A nanobody against a bacterial N-acetyltransferase, one change at a time

The target is the [ribosomal protein bS18]-alanine N-acetyltransferase from a member of the Betaproteobacteria, an enzyme that acetylates the N-terminal alanine of a ribosomal protein. The sequence shown may be one domain of it.

Target sequence: MRRPLPDQKERLAGLRPMSLLDLARVAAIERSIYDFPWTEGNFRDSLNAGHEGWLLESMESPGKLKAYALLMWIVDEVHLLNVSVRADEQGQGIGRRLMQWLLAHCYAQGAQSMLLEVRPSNHVALRLYAAFGFEHIGTRRAYYPARGGVREDAWVLRCRLETVLA

The binder is a nanobody, a single antibody domain that usually meets its target through three loops, CDR1, CDR2 and CDR3. Residues of both chains are numbered sequentially along the sequences shown.

Starting nanobody sequence: QVQLQESGGGLVQAGGSLRLSCAASGRLSSNYSIGWFRQAPGTEREFVAAIFRTTGETYYADSVKGRFTISIDKAKNTVYLQMNSLKPEDTAVYYCAARDLGSGAGRSLYWGQGTQVTVSS

Modelled complex:
Amino acid sequence: MRRPLPDQKERLAGLRPMSLLDLARVAAIERSIYDFPWTEGNFRDSLNAGHEGWLLESMESPGKLKAYALLMWIVDEVHLLNVSVRADEQGQGIGRRLMQWLLAHCYAQGAQSMLLEVRPSNHVALRLYAAFGFEHIGTRRAYYPARGGVREDAWVLRCRLETVLA
Amino acid sequence: QVQLQESGGGLVQAGGSLRLSCAASGRLSSNYSIGWFRQAPGTEREFVAAIFRTTGETYYADSVKGRFTISIDKAKNTVYLQMNSLKPEDTAVYYCAARDLGSGAGRSLYWGQGTQVTVSS
Repeated sequence: MRRPLPDQKERLAGLRPMSLLDLARVAAIERSIYDFPWTEGNFRDSLNAGHEGWLLESMESPGKLKAYALLMWIVDEVHLLNVSVRADEQGQGIGRRLMQWLLAHCYAQGAQSMLLEVRPSNHVALRLYAAFGFEHIGTRRAYYPARGGVREDAWVLRCRLETVLA
Repeated sequence: QVQLQESGGGLVQAGGSLRLSCAASGRLSSNYSIGWFRQAPGTEREFVAAIFRTTGETYYADSVKGRFTISIDKAKNTVYLQMNSLKPEDTAVYYCAARDLGSGAGRSLYWGQGTQVTVSS
């Protein structure tokens, strides 16, 4: 029997599915917060491949996007490809609340685990993911571009959803 | 309603090869991910490999990278797992599974009955 969704889901007003019509705005936010952003074409390819996109819109400023995420479903494994908060909305707990919702949503849809890749230098993200029970399970050497033509490894992290949400 | 039928399991010596097949039938949309999971006695089921029908993108567990290859015949809705350089630790029941990603499909998840693979040392 599937467990009920955590109460946190009920408090994420403004959440809606991402569509192709949203991608210009999503890409603009992405460019403003990352040194090596996804392009609009990368987002389009992702949605066209069947990946699941979500947006968090402002309830106070219609049309303003606060955050977004992309999920890739590999049967009962779900990969969090991107989770991002607009720069002027950071530091307000939005990333944590969106992450809580994503974990509960995926568990309710039958996911056994969530996986992600993260730069080891991204200490803020690492602390957030550790708080949700993500564990380091692998490393992809020289996966990410970095400044000066060097590359940075990606840590592969996994959250076993039943263990964390049950 | 979707049915997944596995075949191709059996007994093989270490270092040998097997090819598993999984034929999908029923109302599976043209947009799905499909792949293989395995479970040995006393362990949890683990991911092995998957492929997206639409894009042909493939994904592998680290334990099988370089030894296993997943492919799909779109016309037959049949996915294959070529398993080379088999090791005793590959011994398990192998399950085919598919998740329907089509817009009207509700993200339905389907499992096959499993096929035994036994790798002797």

The site on the target is mixed in character. Its center is a strand carrying M72, W73 and I74, which runs on through V75 and D76 to E77. Beside it lie N48 and A49 at a helix, followed by G50 and H51 in a loop, while Q109, G110 and Q112 form another edge. Three basic residues, R140, R158 and R160, sit on neighboring strands. The site therefore offers greasy side chains, an acidic patch at D76 and E77, and a basic patch. Every structure and every effect on binding described here was computed, not measured at the bench. The model did not place the starting nanobody on the target with any certainty, so the earliest comparisons have little structural detail behind them.

The first candidate carried Y59->D, in CDR2. No dependable contact could be assigned to the binder's Y59 beforehand. The candidate ranked worse than the starting design, which was kept. D59 had no reliable placement either, so the contacts cannot explain the result. One possible reason is that a small, charged side chain replaced a large aromatic one near a largely greasy strand.

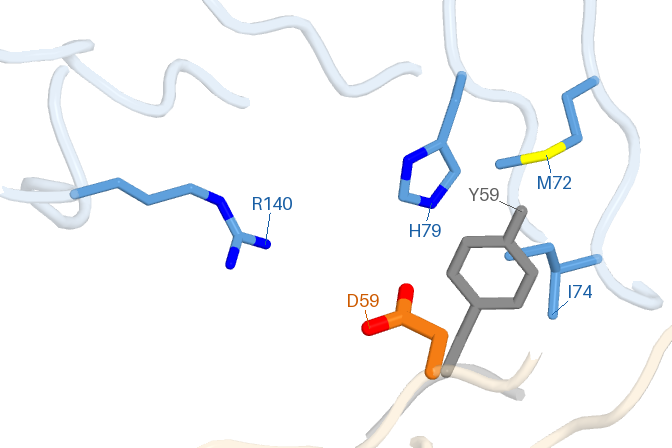
Close-up of Y59->D near target residues M72, I74, H79 and R140, with the old side chain in gray, the new one in orange and the target's residues in blue. Here and below, any dashes link polar atoms that lie close in one sampled model; the description keeps to bonds found in a majority of the models.

The next candidate combined F52->Y in CDR2 with A97->L in CDR3. Neither F52 nor A97 had a trustworthy position against the target. The pair was disfavored by the calculation, and the starting design stayed in place. Y52 and L97 were no better defined, so nothing in the modelled contacts accounts for the drop or divides it between the two changes.

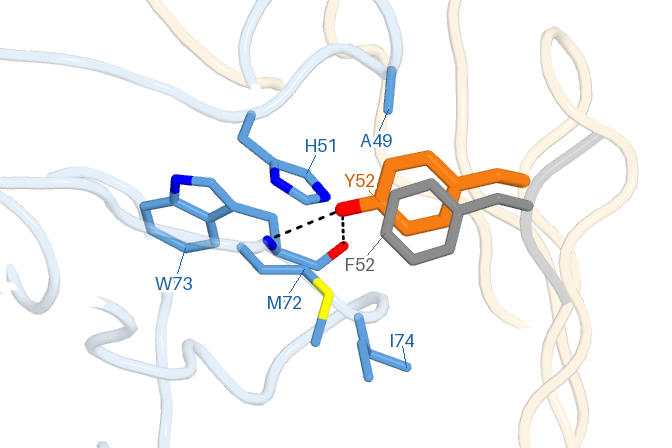
Close-up of F52->Y near target residues A49, H51, M72, W73 and I74.

In CDR1, the change I34->V trimmed one carbon from a greasy side chain. I34, too, had no settled contact to lose. Predicted affinity was higher, and this candidate became the best design so far. V34 made only a slight contact with the target's V75, which is too little to explain the gain by itself.

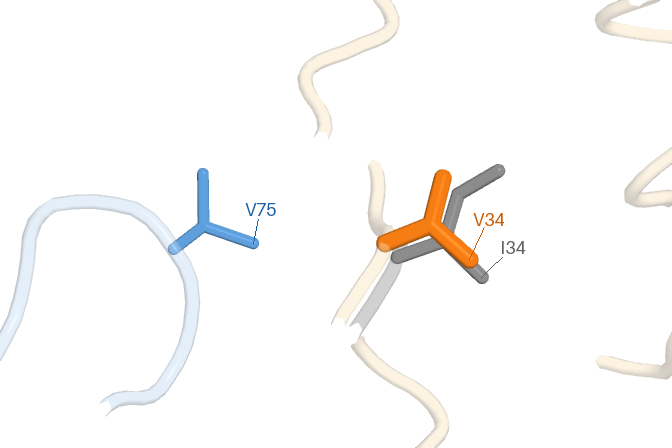
Close-up of I34->V near target residue V75.

Y59->V and G106->Y were then tried together. In the best design so far, the binder's Y59 lay against the target's M72 and I74, and G106 in CDR3 just reached Q109. The candidate ranked worse and was set aside. Neither V59 nor Y106 could be placed with confidence. Valine is greasy but much smaller than tyrosine and not aromatic, so lost packing surface may have contributed, although the bulky Y106 could equally be to blame.

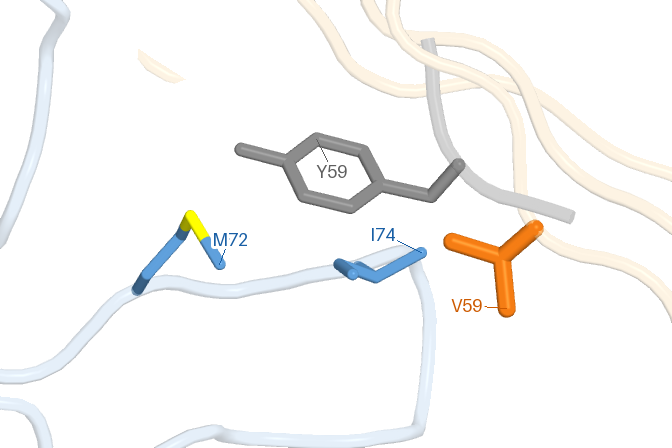
Close-up of Y59->V near target residues M72 and I74.

The following candidate joined S33->N in CDR1 to Y59->H in CDR2. S33 used its side chain to hydrogen-bond to the backbone of W73 and V75, while Y59 still rested on M72 and I74. Predicted affinity was far higher, and both changes were carried forward. N33 kept the same hydrogen bonds and H59 kept the same packing, so the contacts at the changed positions do not account for the gain. What was new lay elsewhere: the binder's R45 formed a salt bridge with the target's D76, a natural pairing of opposite charges. The two changes arrived together, so neither can be credited alone.

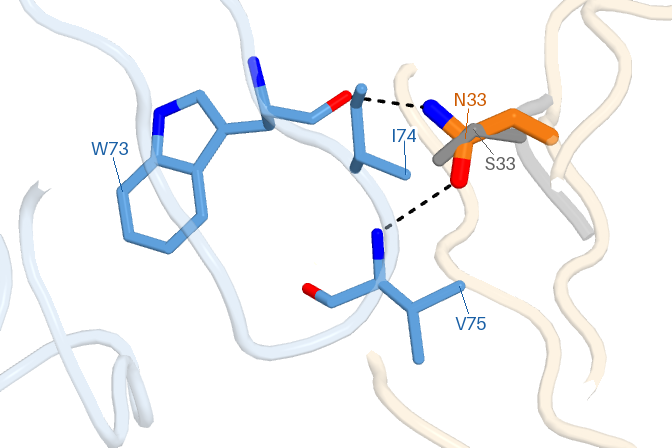
Close-up of S33->N near target residues W73, I74 and V75.

R99->E reversed a charge in CDR3. The binder's R99 packed against W73 and V75 and hydrogen-bonded through its side chain to the backbone of V75 and Q109. The change was strongly disfavored by the calculation, and R99 was retained. E99 had no reliable contacts. As a single change, this ties the large loss to position 99, and a likely reason is that a negative side chain suits a site containing D76 and E77 poorly.

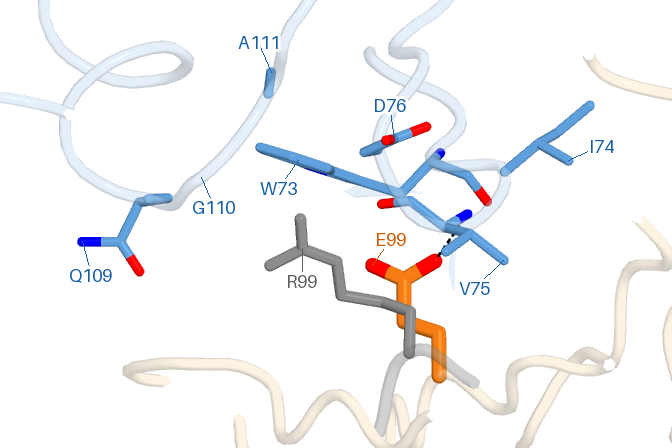
Close-up of R99->E near target residues W73, I74, V75, D76, Q109, G110 and A111.

L101->I, also in CDR3, exchanged one greasy side chain for another of the same size. L101 only grazed G50 and W73. Predicted affinity was essentially unchanged, and the best design so far was left as it was. I101 settled more firmly on G50 but no longer reached W73. The near tie fits two side chains so alike in size and polarity.

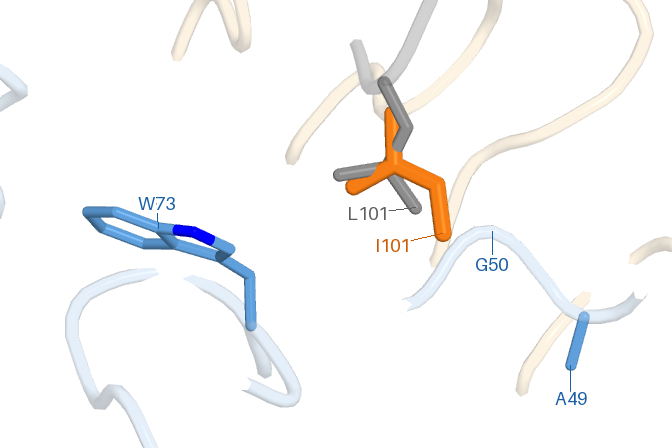
Close-up of L101->I near target residues A49, G50 and W73.

Another CDR3 candidate paired R107->G with L109->N. R107 formed a salt bridge with the target's E52, and L109 packed against V75. This candidate ranked far better and became the best design so far. The salt bridge to E52 was gone, and G107 made only a light contact with Q109. N109 stayed against V75 and added a side-chain hydrogen bond to the backbone of G110. Away from the changes, the binder's E44 gained a salt bridge with R158 and R45 a hydrogen bond to Q112, while W111 lost its packing on D76. The new polar and charged contacts probably outweighed the lost ones, but the two changes were not tested separately.

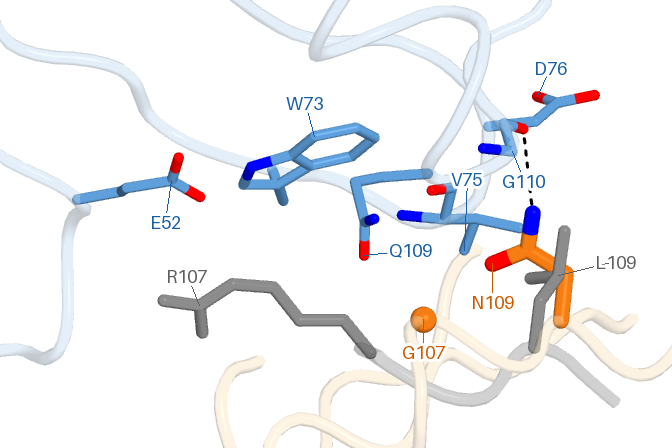
Close-up of L109->N and R107->G near target residues E52, W73, V75, D76, Q109 and G110.

R99->Q was next combined with G107->N. R99 still held W73, V75 and the backbone of V75 and Q109, and G107 touched Q109 lightly. Predicted affinity was far lower, so neither change was kept. Q99 still packed on W73 and V75 but lost its hydrogen bond to the backbone of Q109; N107 brushed W73 and Q109. Other hydrogen bonds disappeared as well: N33 to the backbone of V75, R45 to Q112, and N109 to the backbone of G110. Glutamine is shorter than arginine and uncharged, which may be why it replaced R99 poorly, though N107 could have contributed.

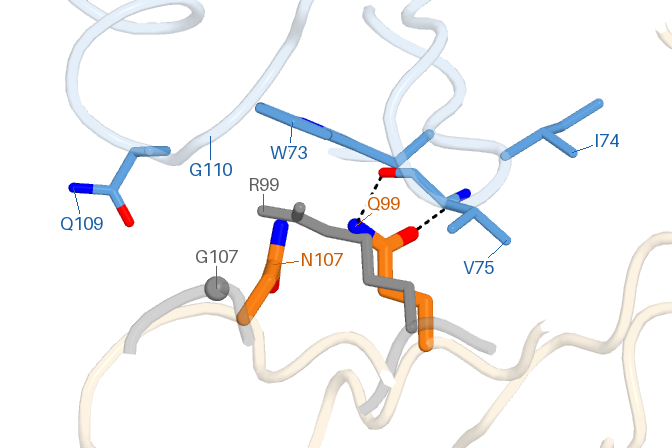
Close-up of R99->Q and G107->N near target residues W73, I74, V75, Q109 and G110.

A98->L and G107->Y were tried together in CDR3. A98 made slight contact with V75, and G107 with Q109. The candidate ranked about level with the best design so far, which was not replaced. L98 touched V75 no more than alanine had. Y107 packed on Q109 and G110 and hydrogen-bonded to their backbone, but N109 lost its own hydrogen bond to the backbone of G110. The gain and the loss may roughly have cancelled.

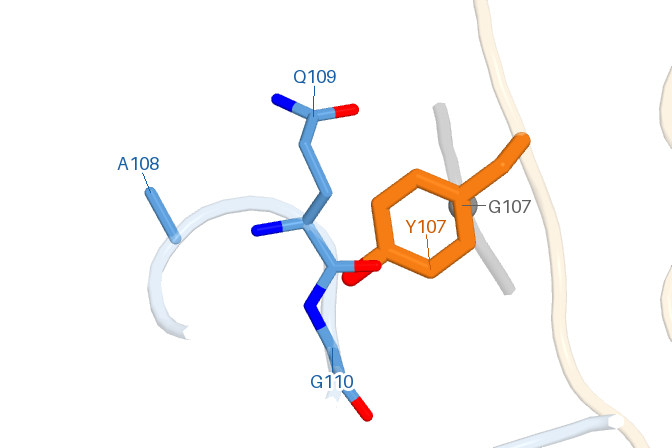
Close-up of G107->Y near target residues A108, Q109 and G110.

In CDR1, N33->F was joined to G35->M. N33 hydrogen-bonded to the backbone of W73 and V75, and G35 lay at the margin of contact with V75. The calculation disfavored the pair heavily, and neither was adopted. F33 and M35 had no dependable placement. A phenylalanine side chain cannot make the hydrogen bonds that N33 made, which is one probable cause; the much larger side chain at position 35 is another.

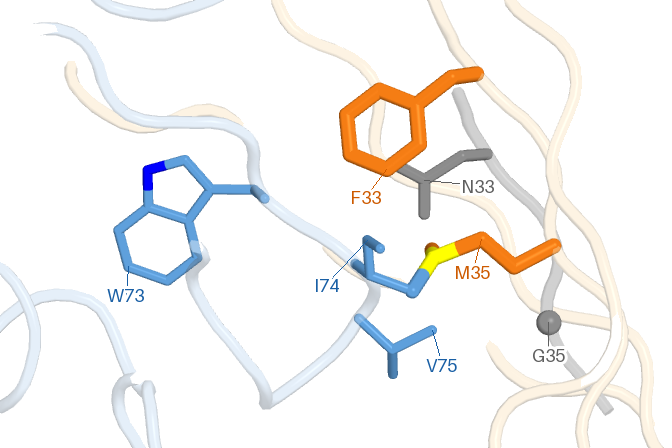
Close-up of N33->F and G35->M near target residues W73, I74 and V75.

F52->Y came up again, now with G107->S. F52 had by this stage a defined place against H51, M72 and I74, and G107 remained lightly in touch with Q109. Predicted affinity hardly moved, and the best design so far stood. Y52 packed on A49, H51 and M72 and hydrogen-bonded to the backbone of W73, but gave up I74. S107 behaved like G107, and W111 again packed on D76. Tyrosine's added polar group may have repaid the greasy contact it lost.

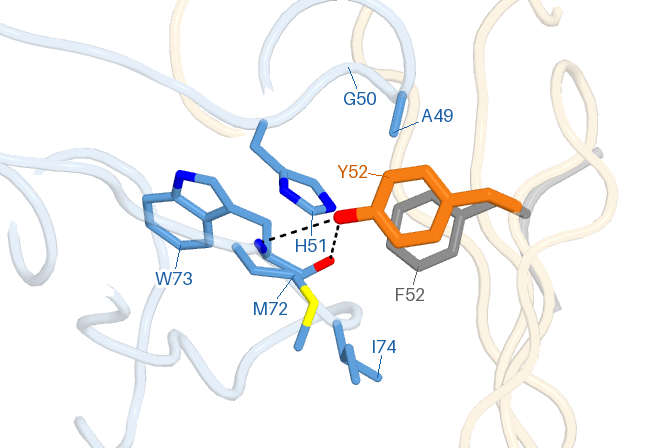
Close-up of F52->Y near target residues A49, G50, H51, M72, W73 and I74.

N33->S and V34->I put back the two CDR1 residues of the starting nanobody. N33 held the backbone of W73 and V75, whereas V34 had no lasting contact with the target. The candidate ranked better, and both changes were carried forward. S33 kept only the hydrogen bond to the backbone of W73, and I34 was as free of steady contact as V34. The gains lay in CDR2 and beyond: T54 hydrogen-bonded to the backbone of N48 and A49, and D62 packed on R140. These may explain the improvement, but how the CDR1 changes led to them is unclear.

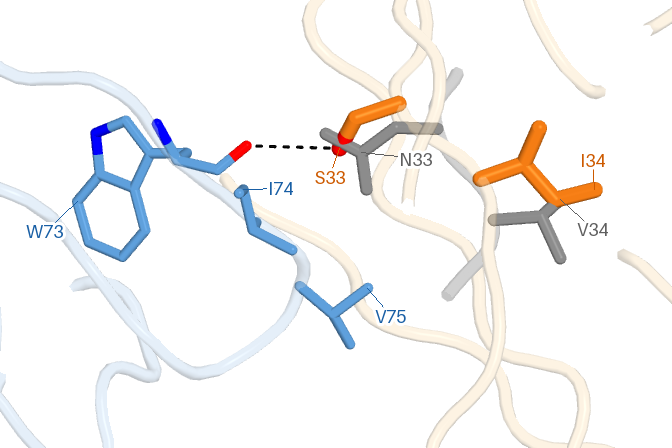
Close-up of N33->S and V34->I near target residues W73, I74 and V75.

F52->Y and A97->L, a pair already tried on the starting design, were now placed in the improved one. F52 packed on H51, M72 and I74, and A97 packed on V75. Predicted affinity was far lower, and the best design so far kept both original residues. Y52 and L97 lost any confident position. F52->Y had cost little when paired with G107->S, so the larger leucine at position 97 is the likelier culprit, though this was not tested alone.

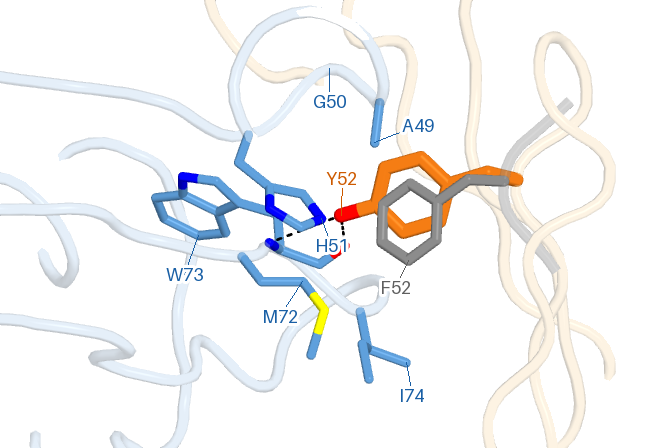
Close-up of F52->Y near target residues A49, G50, H51, M72, W73 and I74.

A98->L and R99->Q were combined in CDR3. A98 again made only slight contact with V75, while R99 packed on W73 and V75 and hydrogen-bonded to the backbone of V75 and Q109. The candidate ranked far worse and was not adopted. L98 was much like A98, but Q99 kept only the packing and lost both hydrogen bonds. S33 also lost its bond to the backbone of W73, and A50 and F52 lost their packing on I74. Since A98->L had been tolerated alongside G107->Y, the loss of arginine's charge and reach is the more probable cause.

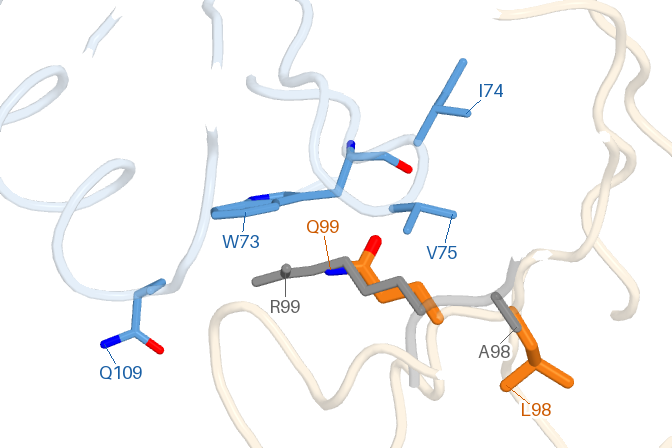
Close-up of R99->Q and A98->L near target residues W73, I74, V75 and Q109.

The overall best was therefore the candidate that restored S33 and I34. It differs from the starting nanobody at only three positions, through Y59->H, R107->G and L109->N, and it ranked far better than the start, with a confidently modelled interface.

Final nanobody sequence: QVQLQESGGGLVQAGGSLRLSCAASGRLSSNYSIGWFRQAPGTEREFVAAIFRTTGETHYADSVKGRFTISIDKAKNTVYLQMNSLKPEDTAVYYCAARDLGSGAGGSNYWGQGTQVTVSS

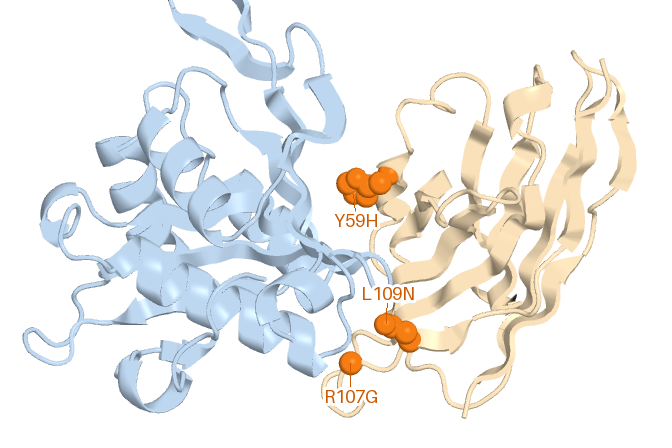
The whole final complex, with the target in pale blue, the binder in pale orange and the side chains that differ from the start as orange spheres.

What the predictions favor for this target is a greasy core ringed by well-matched polar and charged contacts. At the center, position 99 wants arginine: glutamate alone, and glutamine in two different pairs, all came with large predicted losses. Position 33 suits a small polar side chain that can hydrogen-bond to the strand's backbone; serine and asparagine both served, while phenylalanine appeared only in a pair that failed badly. Position 52 wants an aromatic ring over H51 and M72, and phenylalanine and tyrosine seem nearly interchangeable there. Position 59 favors an aromatic side chain against M72 and I74, with histidine in the best design, whereas aspartate ranked worse alone and valine ranked worse in a pair. Position 97 is probably best left small, and position 109 does well with asparagine, although neither was isolated. Position 107 tolerates variety, so its contacts appear to matter less.

Around this core, charge should be matched to the target: basic R45 facing D76, and acidic E44 and D62 facing R158, R160 and R140. T54 adds hydrogen bonds to the backbone of N48 and A49. The things to avoid are acidic side chains near D76 and E77, extra bulk at tight positions, and basic residues beside the arginines; the binder's K65, which lies close to R140, is one such mismatch still present in the final design.